# Side-chain changes in an antibody Fv against dual specificity protein phosphatase 1

The target is the rhodanese domain of human dual specificity protein phosphatase 1.

Target sequence: RAAQCLLLDCRSFFAFNAGHIAGSVNVRFSTIVRRRAKGAMGLEHIVPNAELRGRLLAGAYHAVVLLDERSAALDGAKRDGTLALAAGALCREARAAQVFFLKGGYEAFSASCPELCS

Starting Fv, with heavy (HC) and light (LC) chains each numbered sequentially: VH: EVQLVQSGAEVKKPGASVKVSCKASGYTFTSYLIHWVRQAPGQGLEWIGYIGLRSLRATYRRKFQGRVTMTADTSTSTVYMELSSLRSEDTAVYYCARSDLMPVPGLEFDYWGQGTLVTVSS VL: DVQVTQSPSSLSASVGDRVTITCRSSQSLRSNPIFSSLSWYLHKPGKAPQLLIYEVSKRASGVPDRFSGSGSGTDFTLTISSLQPEDFATYYCQQMSIFSSTFGQGTKVEIK

Computed backbone of the complex, before any changes:
């Protein structure tokens, strides 16, 4: 069911507010959180909304799709960037979730499907 | 070199179960999905479902829901598909195939196992 | 579930012929672009299927340029510009998504 998919936008707050896929949720990390985590970000930083996080941990979402601005592959994304850290946190703490990655990021999606963007 | 090596042919009676294995090598096992596809004699390809090797969560075609179980052993890079309550129409060659775990749109099957013949007869 | 229909079910052709196979999806790929893609496979008896085309028109690694894919929406085409002896096989289109996958019924390409 399409309604059981969570889209996580790992771009900056500015980029997200300038335009994003409708229904997506912005993931943001502070510099302090990054340093304290030593690369092991917690799910509460990825998904701060407790109700949404609870649904995610319970396996309520069939799929979680991560995206950034333009990465063509996860292994090509910056290692200490928000995308890589979010993927790590999901794999460690939300193991029931099937995690996917939007090929080409917001740039490719918005060029192809502007009608689905806000 | 990427390889998917499946277990050998099986002969089963109706009502039994079969468990087919698919051992992966030559790549990072947890970075891909493993799909299962079958082909009955004289028929086309039929997708059964997939298992994510990071999440260990499976997704099944509705037709097979309740009869199929996919599991994996990451220590041996092996995926298993178990099909229960076998019927004569389950006679088919069963293939495993991989797709990249993350990218969407995508999920094309770039490498396939050699196939496992499962025969269901009384 | 998305249904996928191929045409024709079989055809006879000679080496050097241009071959066209069509695939129609019951749902447009544009209605769920994050989740849907279309691929083509070649399958010979006794061998595993082989990926030819992914994402409608992208040629898989090692696939000769005589193979091309095109289409959009619900209608898609695989073209073999000049059939070679190794191309006699059954061809399958596949619609796939995060949630499910459906193969067409296949098109058998036979030597005339």
């Amino acid at each position: 069911r399409a309604a059981q998919c969570l889209l996580l936008d790992c771009r900056s707050f500015f980029a997200f507010n300038a335009g994003h896929i409708a229904g997506s949720v912005n993931v943001r990390f502070s510099t302090i959180v990054r340093r304290r985590a030593k690369g092991a970000m917690g799910l509460e930083h990825i998904v701060p909304n407790a109700e949404l996080r609870g649904r995610l941990l319970a396996g309520a979402y069939h799929a979680v799709v991560l995206l950034d601005e333009r990465s063509a592959a996860l292994d090509g994304a910056k290692r200490d960037g928000t995308l890589a850290l979010a993927a790590g946190a999901l794999c460690r703490e939300a193991r029931a979730a099937q995690v996917f990655f939007l090929k080409g990021g917001y740039e490719a999606f918005s060029a192809s499907c502007p009608e689905l963007c806000s | 070199e990427v390889q998917l090596v499946q277990s050998g042919a099986e002969v089963k009676k109706p009502g039994a179960s079969v468990k087919v294995s698919c051992k992966a090598s030559g790549y990072t096992f947890t970075s891909y999905l493993i799909h299962w596809v079958r082909q009955a004699p004289g028929q086309g390809l039929e997708w059964i479902g997939y298992i994510g090797l990071r999440s260990l969560r499976a997704t099944y075609r509705r037709k097979f829901q309740g009869r199929v179980t996919m599991t994996a052993d990451t220590s041996t890079s092996t995926v298993y598909m178990e099909l229960s309550s076998l019927r004569s129409e389950d006679t088919a060659v069963y293939y495993c195939a991989r797709s990249d775990l993350m990218p969407v749109p995508g999920l094309e099957f770039d490498y396939w196992g050699q196939g496992t013949l499962v025969t269901v007869s009384s | 579930d998305v249904q996928v229909t191929q045409s024709p079910s079989s055809l006879s052709a000679s080496v050097g012929d241009r071959v066209t196979i069509t695939c129609r999806s019951s749902q447009s790929l544009r209605s769920n672009p994050i989740f849907s893609s279309l691929s083509w496979y070649l399958h010979k008896p006794g061998k595993a299927p082989q990926l030819l085309i992914y994402e409608v028109s992208k040629r898989a690694s090692g696939v000769p340029d005589r193979f091309s894919g095109s289409g959009s929406g619900t209608d898609f085409t695989l073209t073999i510009s000049s059939l070679q002896p190794e191309d006699f096989a059954t061809y399958y289109c596949q619609q796939m998504s995060i949630f499910s996958s459906t193969f067409g019924q296949g098109t058998k390409v036979e030597i005339k």

All structures and outcomes here come from a structural model and, though plausible, have not been checked by experiment.

## HC CDR2 and the centre of HC CDR3

Round 1 puts isoleucine in place of HC Met102, which lies against target Leu74, Val99 and Phe100 and forms a backbone hydrogen bond with target Phe101. The change is predicted to impair binding. Isoleucine keeps the backbone bond and touches target Leu74 and Phe101, but no longer meets Val99 or Phe100. Its shape may fit this surface less well, and the starting design remains the running best.

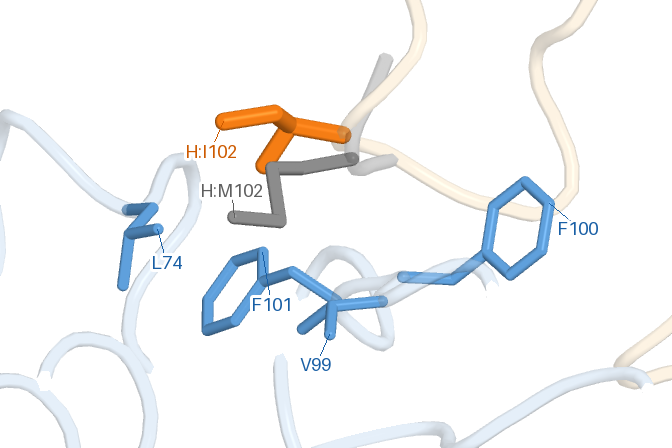
Isoleucine (orange) in place of HC Met102 (gray), with target Leu74, Val99, Phe100 and Phe101 in blue. Here and below, any dashes link polar atoms that lie close in one sampled model; the discussion ignores those that don't recur across predictions.

Round 2 combines leucine in place of HC Met102 with glycine in place of HC Ser55, a hydrogen-bond partner of target Gln98. Predicted binding is about the same, and neither change is kept. Leucine contacts target Ala73, Leu74 and Phe101 without the backbone bond, while glycine makes no lasting contact. New hydrogen bonds from HC Tyr50 and HC Arg57 to target His62 may offset the losses.

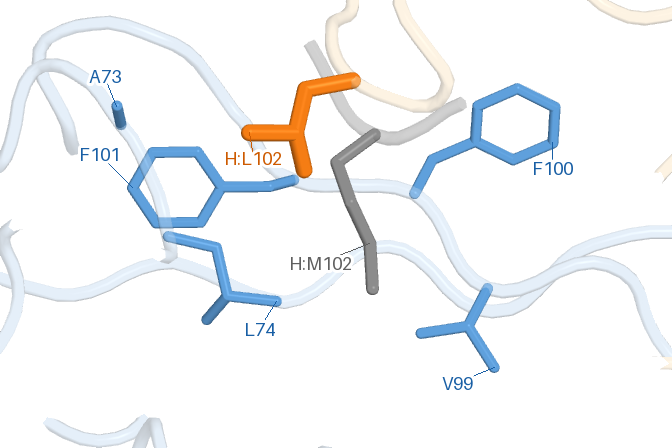
Leucine in place of HC Met102, with target Ala73, Leu74 and Val99 to Phe101.

Round 3 tests serine in place of HC Arg54, which rests on Cys91 in a target helix. The model predicts little effect on binding, so arginine stays. Serine only grazes target Cys91 and Arg95, suggesting that the long arginine side chain contributes little.

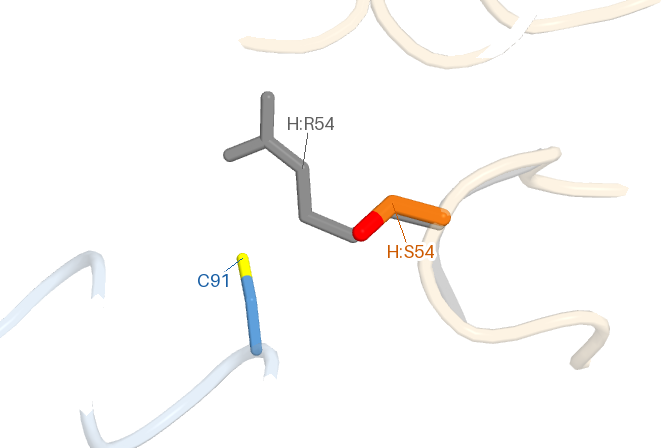
Serine in place of HC Arg54, with target Cys91.

Round 4 introduces histidine in place of HC Thr59, which sits against target His62. This is predicted to impair binding and is dropped. The model cannot place the variant reliably, so contacts offer no explanation.

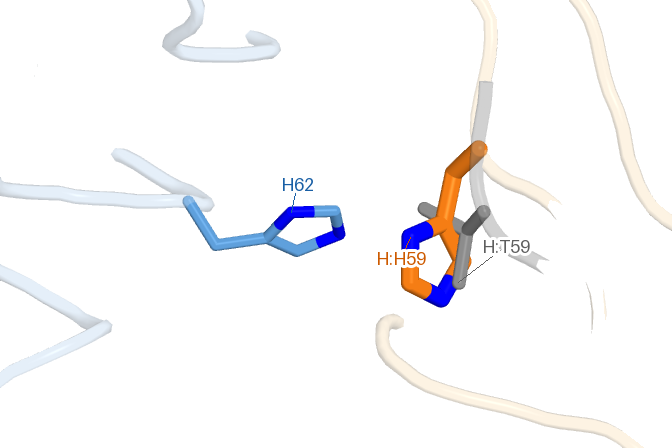
Histidine in place of HC Thr59, with target His62.

Round 5 puts threonine in place of HC Ser55 and phenylalanine in place of HC Pro103. The serine bonds to target Gln98, and the proline touches target Lys103. Together the changes are predicted to improve binding, and both enter the running best. Threonine preserves the hydrogen bond, while the new ring lies against target Phe101. Aromatic packing is a plausible source of the gain, but neither change is tested alone.

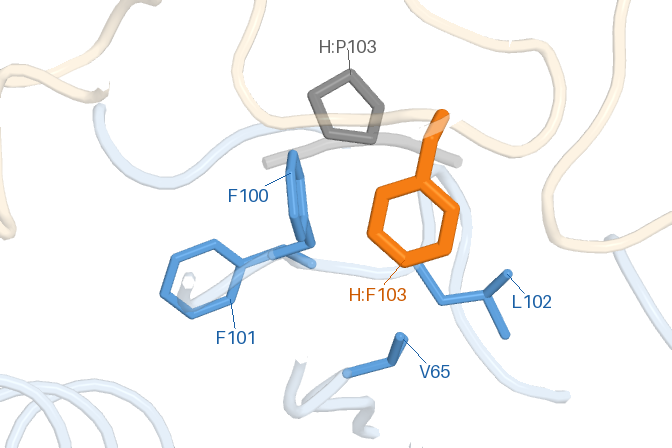
Phenylalanine in place of HC Pro103, with the old binder overlaid on the new pose beside target Val65, Phe100, Phe101 and Leu102.

## LC CDR3 and the HC rim

Round 6 places methionine in place of LC Ile98, which touches target His62 and Phe100 and bonds to His62 through its backbone. A slight improvement in binding is predicted, and methionine is carried forward. It gives up target His62 and reaches Ala63 and Val65 as well as Phe100. A longer, flexible side chain probably suits this nonpolar patch of the target's strands.

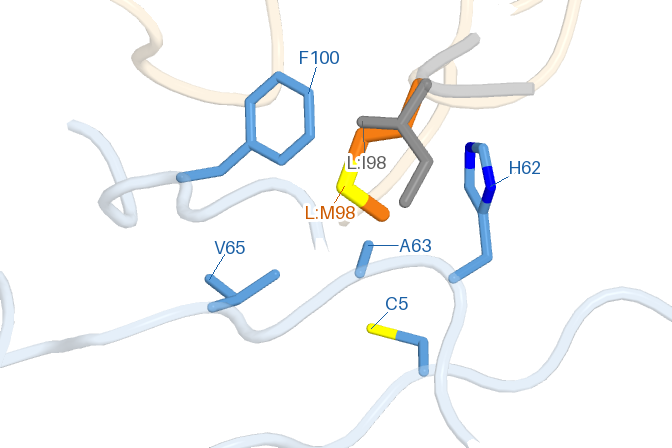
Methionine in place of LC Ile98, with target Cys5, His62, Ala63, Val65 and Phe100.

Round 7 pairs aspartate in place of HC Ser31, which has no stable target contact, with serine in place of HC Arg54, the neighbour of target Cys91. The pair leaves predicted binding essentially unchanged and is not adopted. Aspartate meets target Leu74, and serine nearly loses Cys91. A carboxylate would be expected to gain little from a leucine surface.

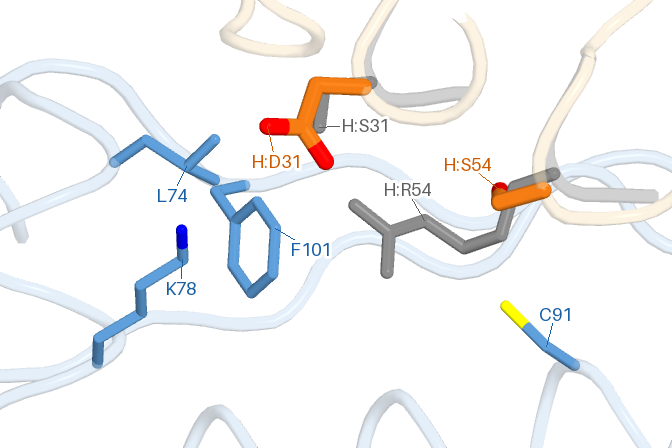
Aspartate in place of HC Ser31 and serine in place of HC Arg54, with target Leu74, Lys78, Cys91 and Phe101.

## HC CDR3 and its flanks

Round 8 tries serine in place of HC Leu101, which makes no persistent contact with the target. The change is predicted to improve binding and joins the running best. Serine makes no such contact either, and elsewhere contacts with target Ala97 and Val65 disappear, so the interface does not explain the gain. A small polar residue may favor the loop's bound shape.

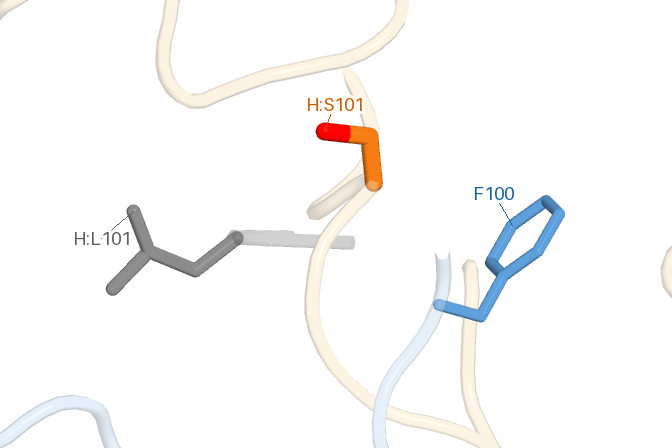
Serine in place of HC Leu101, with the old binder overlaid on the new pose near target Phe100.

Round 9 puts tyrosine in place of HC Glu108, another residue without a steady target partner. It is predicted to impair binding, and glutamate is retained. Tyrosine also fails to engage the target, while HC Thr55 and HC Arg57 lose their hydrogen bonds to target Gln98 and HC Leu33 leaves target Phe100. The effect is probably indirect, perhaps through the seating of the loops.

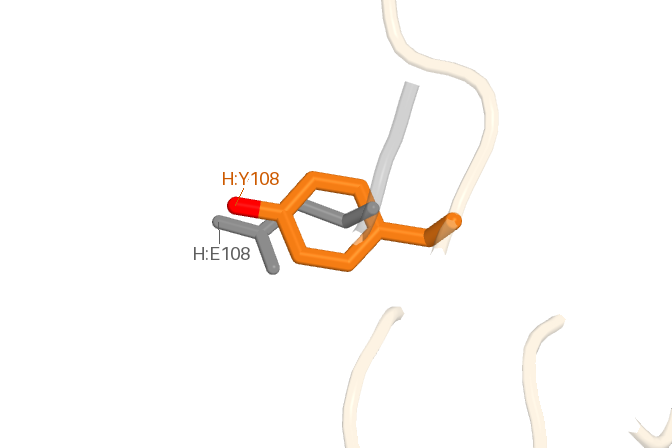
Tyrosine in place of HC Glu108, with no target residue near enough to draw.

Round 10 tests tyrosine in place of HC Val104, which contacts target Phe100 and pairs its backbone with those of target Phe101 and Lys103. Impaired binding is predicted, so valine stays. Tyrosine reaches target Leu102, Phe109, Ser112 and Cys113 and bonds to Ser112, but the Fv shifts on the target. Both HC Tyr104 and HC Met102 lack the backbone bond to target Phe101, and HC Thr59 leaves target His62. The large ring appears to gain its contacts at the cost of strand pairing.

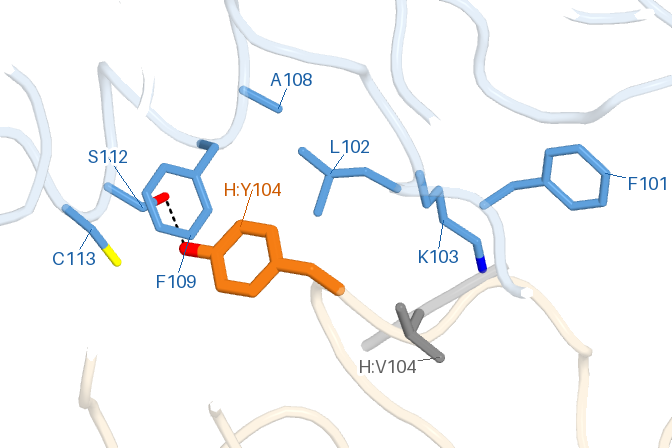
Tyrosine in place of HC Val104, with target Phe101 to Lys103, Phe109, Ser112 and Cys113.

## Around target His62 and the HC periphery

Round 11 combines aspartate in place of HC Ser31, which lacks a regular partner, with leucine in place of LC Met98, which covers target Ala63, Val65 and Phe100. The combination is predicted to impair binding and is discarded. Aspartate forms a salt bridge with target Arg79, while leucine touches target His62 and Phe100, much as isoleucine does in the starting design. Losing Ala63 and Val65 may be the cost, in line with round 6, although the leucine is not tested separately.

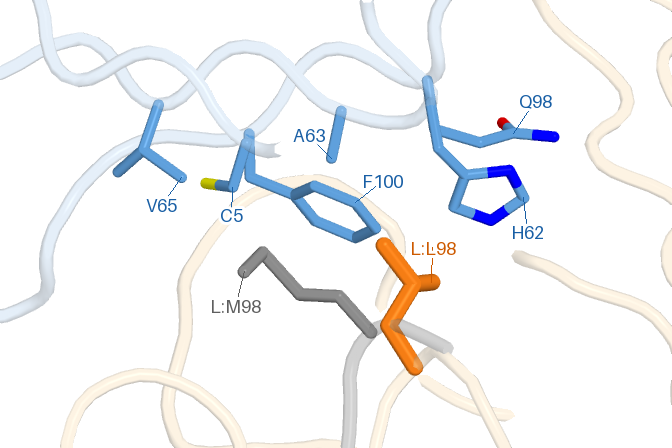
Leucine in place of LC Met98, with target His62, Ala63, Val65 and Phe100.

Round 12 introduces histidine in place of HC Ala58, which only brushes target Gln98. The prediction is impaired binding, and alanine remains. Histidine makes the same marginal contact, but HC Thr59 and LC Phe99 both lose target His62. The added bulk may disturb the residues that hold this target histidine.

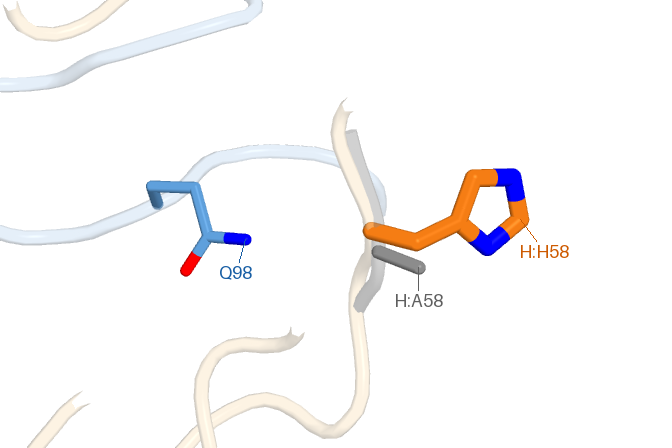
Histidine in place of HC Ala58, with target Gln98.

Round 13 joins serine in place of HC Arg54, which lies on target Cys91, with tyrosine in place of HC Glu108, which has no stable contact. This pair is predicted to impair binding and is set aside. Serine skims target Cys91, tyrosine finds no partner, and hydrogen bonds to target His62 and Lys103 are lost. Tyrosine is the likelier cause, given how each change fares alone in rounds 3 and 9.

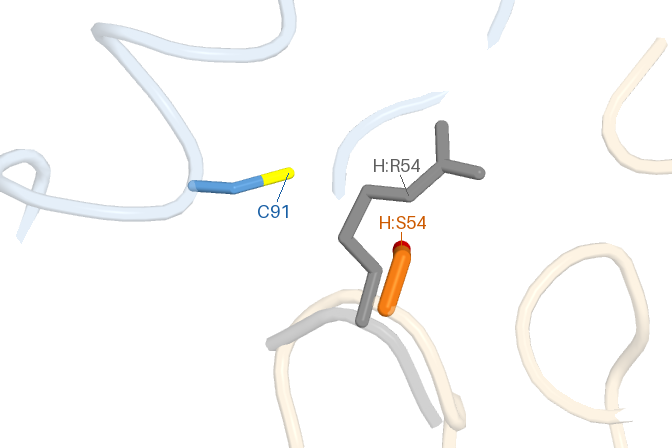
Serine in place of HC Arg54, beside target Cys91.

## The target loops at Ala72 and Arg95

Round 14 puts serine in place of HC Arg54, next to target Cys91, and tyrosine in place of HC Phe103, whose ring in the running best contacts target Ala72, Ala73, Leu74, Phe101 and Lys103. The changes are predicted, with some doubt, to impair binding, and neither is kept. Serine again hardly reaches Cys91. Tyrosine retains the ring's contacts, adds target Leu102 and bonds to the backbone of Ala73 and Leu74. Those bonds may not repay the cost of removing water from the hydroxyl, though tyrosine's own effect is not isolated.

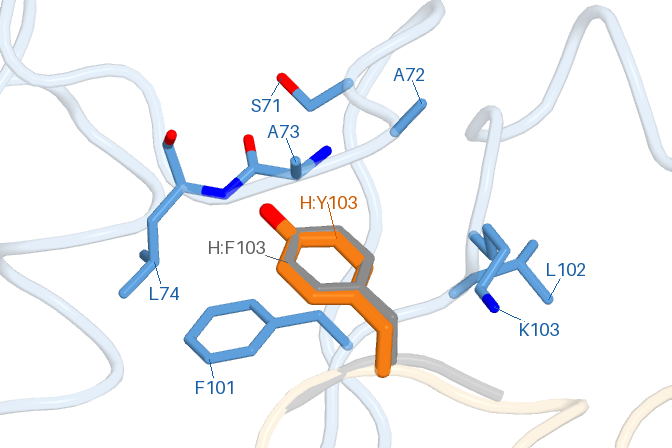
Tyrosine in place of HC Phe103, with target Ser71 to Leu74 and Phe101 to Lys103.

Round 15 tries leucine in place of HC Arg57, which lies along target Ala96 and Ala97, bonds to the Ala96 backbone and uses its own backbone to bond to target Gln98. No appreciable change in binding is predicted, and arginine stays. Leucine loses the Ala96 bond but keeps the one to Gln98 and covers target Arg95 to Ala97. Packing and backbone position seem to matter more here than charge.

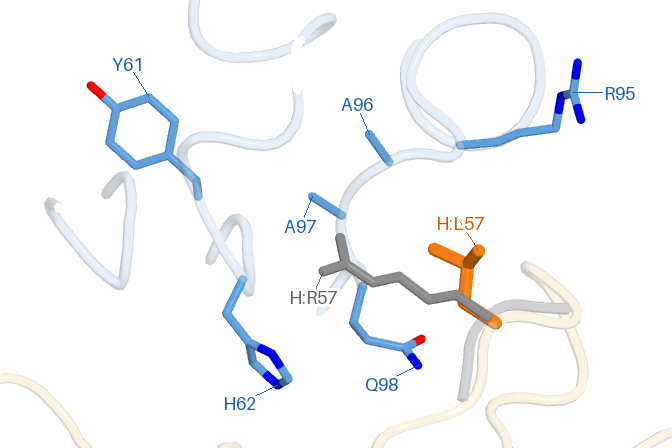
Leucine in place of HC Arg57, with target Tyr61, His62 and Arg95 to Gln98.

## The target strand from Phe101 to Lys103

Round 16 puts aspartate in place of LC Glu55, which forms a salt bridge with target Lys103. Shortening the side chain is predicted to impair binding, so glutamate is kept. Aspartate scarcely reaches the lysine, and the backbone of HC Pro105 also loses its bond to it. Since the charge is the same, reach is the likely difference.

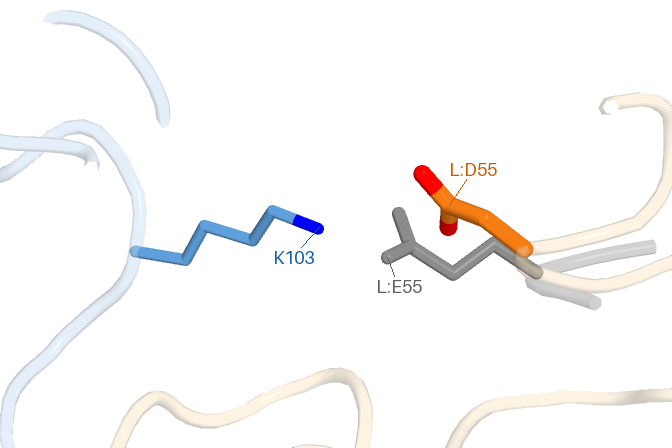
Aspartate in place of LC Glu55, with target Lys103.

Round 17 tests valine in place of HC Met102, which now touches target Phe101 and pairs with its backbone. Predicted binding holds about level, and methionine remains. Valine preserves both interactions, suggesting that a long side chain is unnecessary in this background. Valine branches like isoleucine, so branching alone does not explain round 1, where methionine has broader contacts to lose.

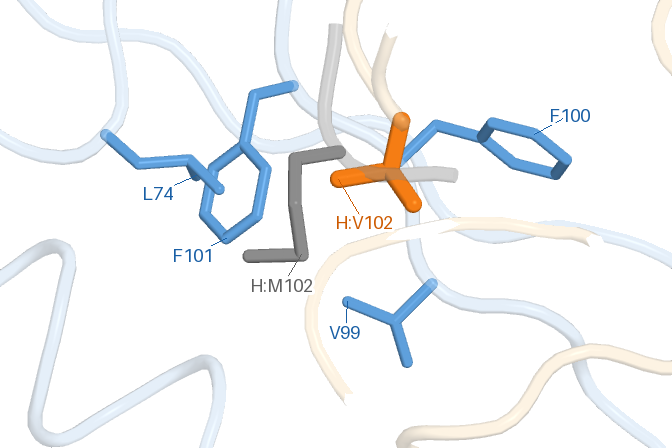
Valine in place of HC Met102, with target Leu74, Val99, Phe100 and Phe101.

## The whole interface

The best design overall is the one from round 8. It carries threonine in place of HC Ser55, serine in place of HC Leu101, phenylalanine in place of HC Pro103 and methionine in place of LC Ile98. Together these are predicted to improve binding greatly over the start, and the interface is modelled with confidence.

Its sequence: VH: EVQLVQSGAEVKKPGASVKVSCKASGYTFTSYLIHWVRQAPGQGLEWIGYIGLRTLRATYRRKFQGRVTMTADTSTSTVYMELSSLRSEDTAVYYCARSDSMFVPGLEFDYWGQGTLVTVSS VL: DVQVTQSPSSLSASVGDRVTITCRSSQSLRSNPIFSSLSWYLHKPGKAPQLLIYEVSKRASGVPDRFSGSGSGTDFTLTISSLQPEDFATYYCQQMSMFSSTFGQGTKVEIK

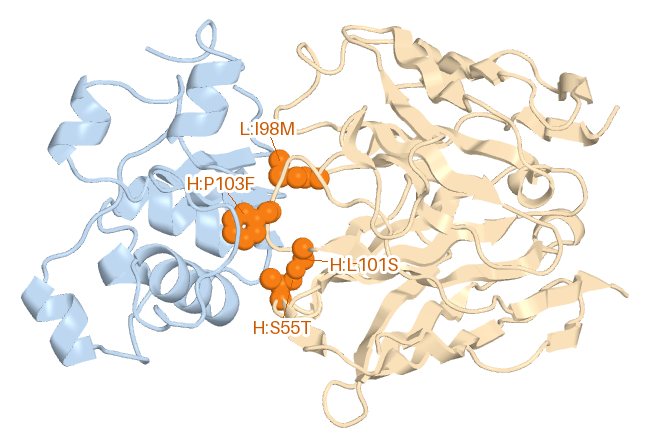
The whole complex, with the target pale blue, the Fv pale orange and side chains that differ from the start as orange spheres.

The predictions favor a binder whose HC CDR3 pairs with the target strand at Phe101 and Lys103 through the backbones of HC residues 102 and 104. HC position 104 suits compact valine over tyrosine, while HC position 102 accepts methionine or valine, with isoleucine disfavored in the starting background. Between them, HC Phe103 lies against target Phe101 and the Ala72 to Leu74 loop, and is favored in combination with HC Thr55.

Around this core, the model favors nonpolar coverage and polar side chains that reach their partners. LC Met98 spans target Ala63, Val65 and Phe100, and LC Ile34 and LC Phe35, which are not varied, cover target Phe109. LC position 55 appears to need glutamate's length to meet target Lys103, and LC Arg30 pairs with target Glu115. Small hydroxyl side chains at HC positions 55 and 59 bond to target Gln98 and His62, whereas the arginines at HC positions 54 and 57 appear replaceable.

The predictions disfavor histidine at HC positions 58 and 59, and new contacts gained at the expense of backbone pairing or the hold on target His62. Residues that make no steady target contact also count: the model prefers serine to leucine at HC position 101 and glutamate to tyrosine at HC position 108.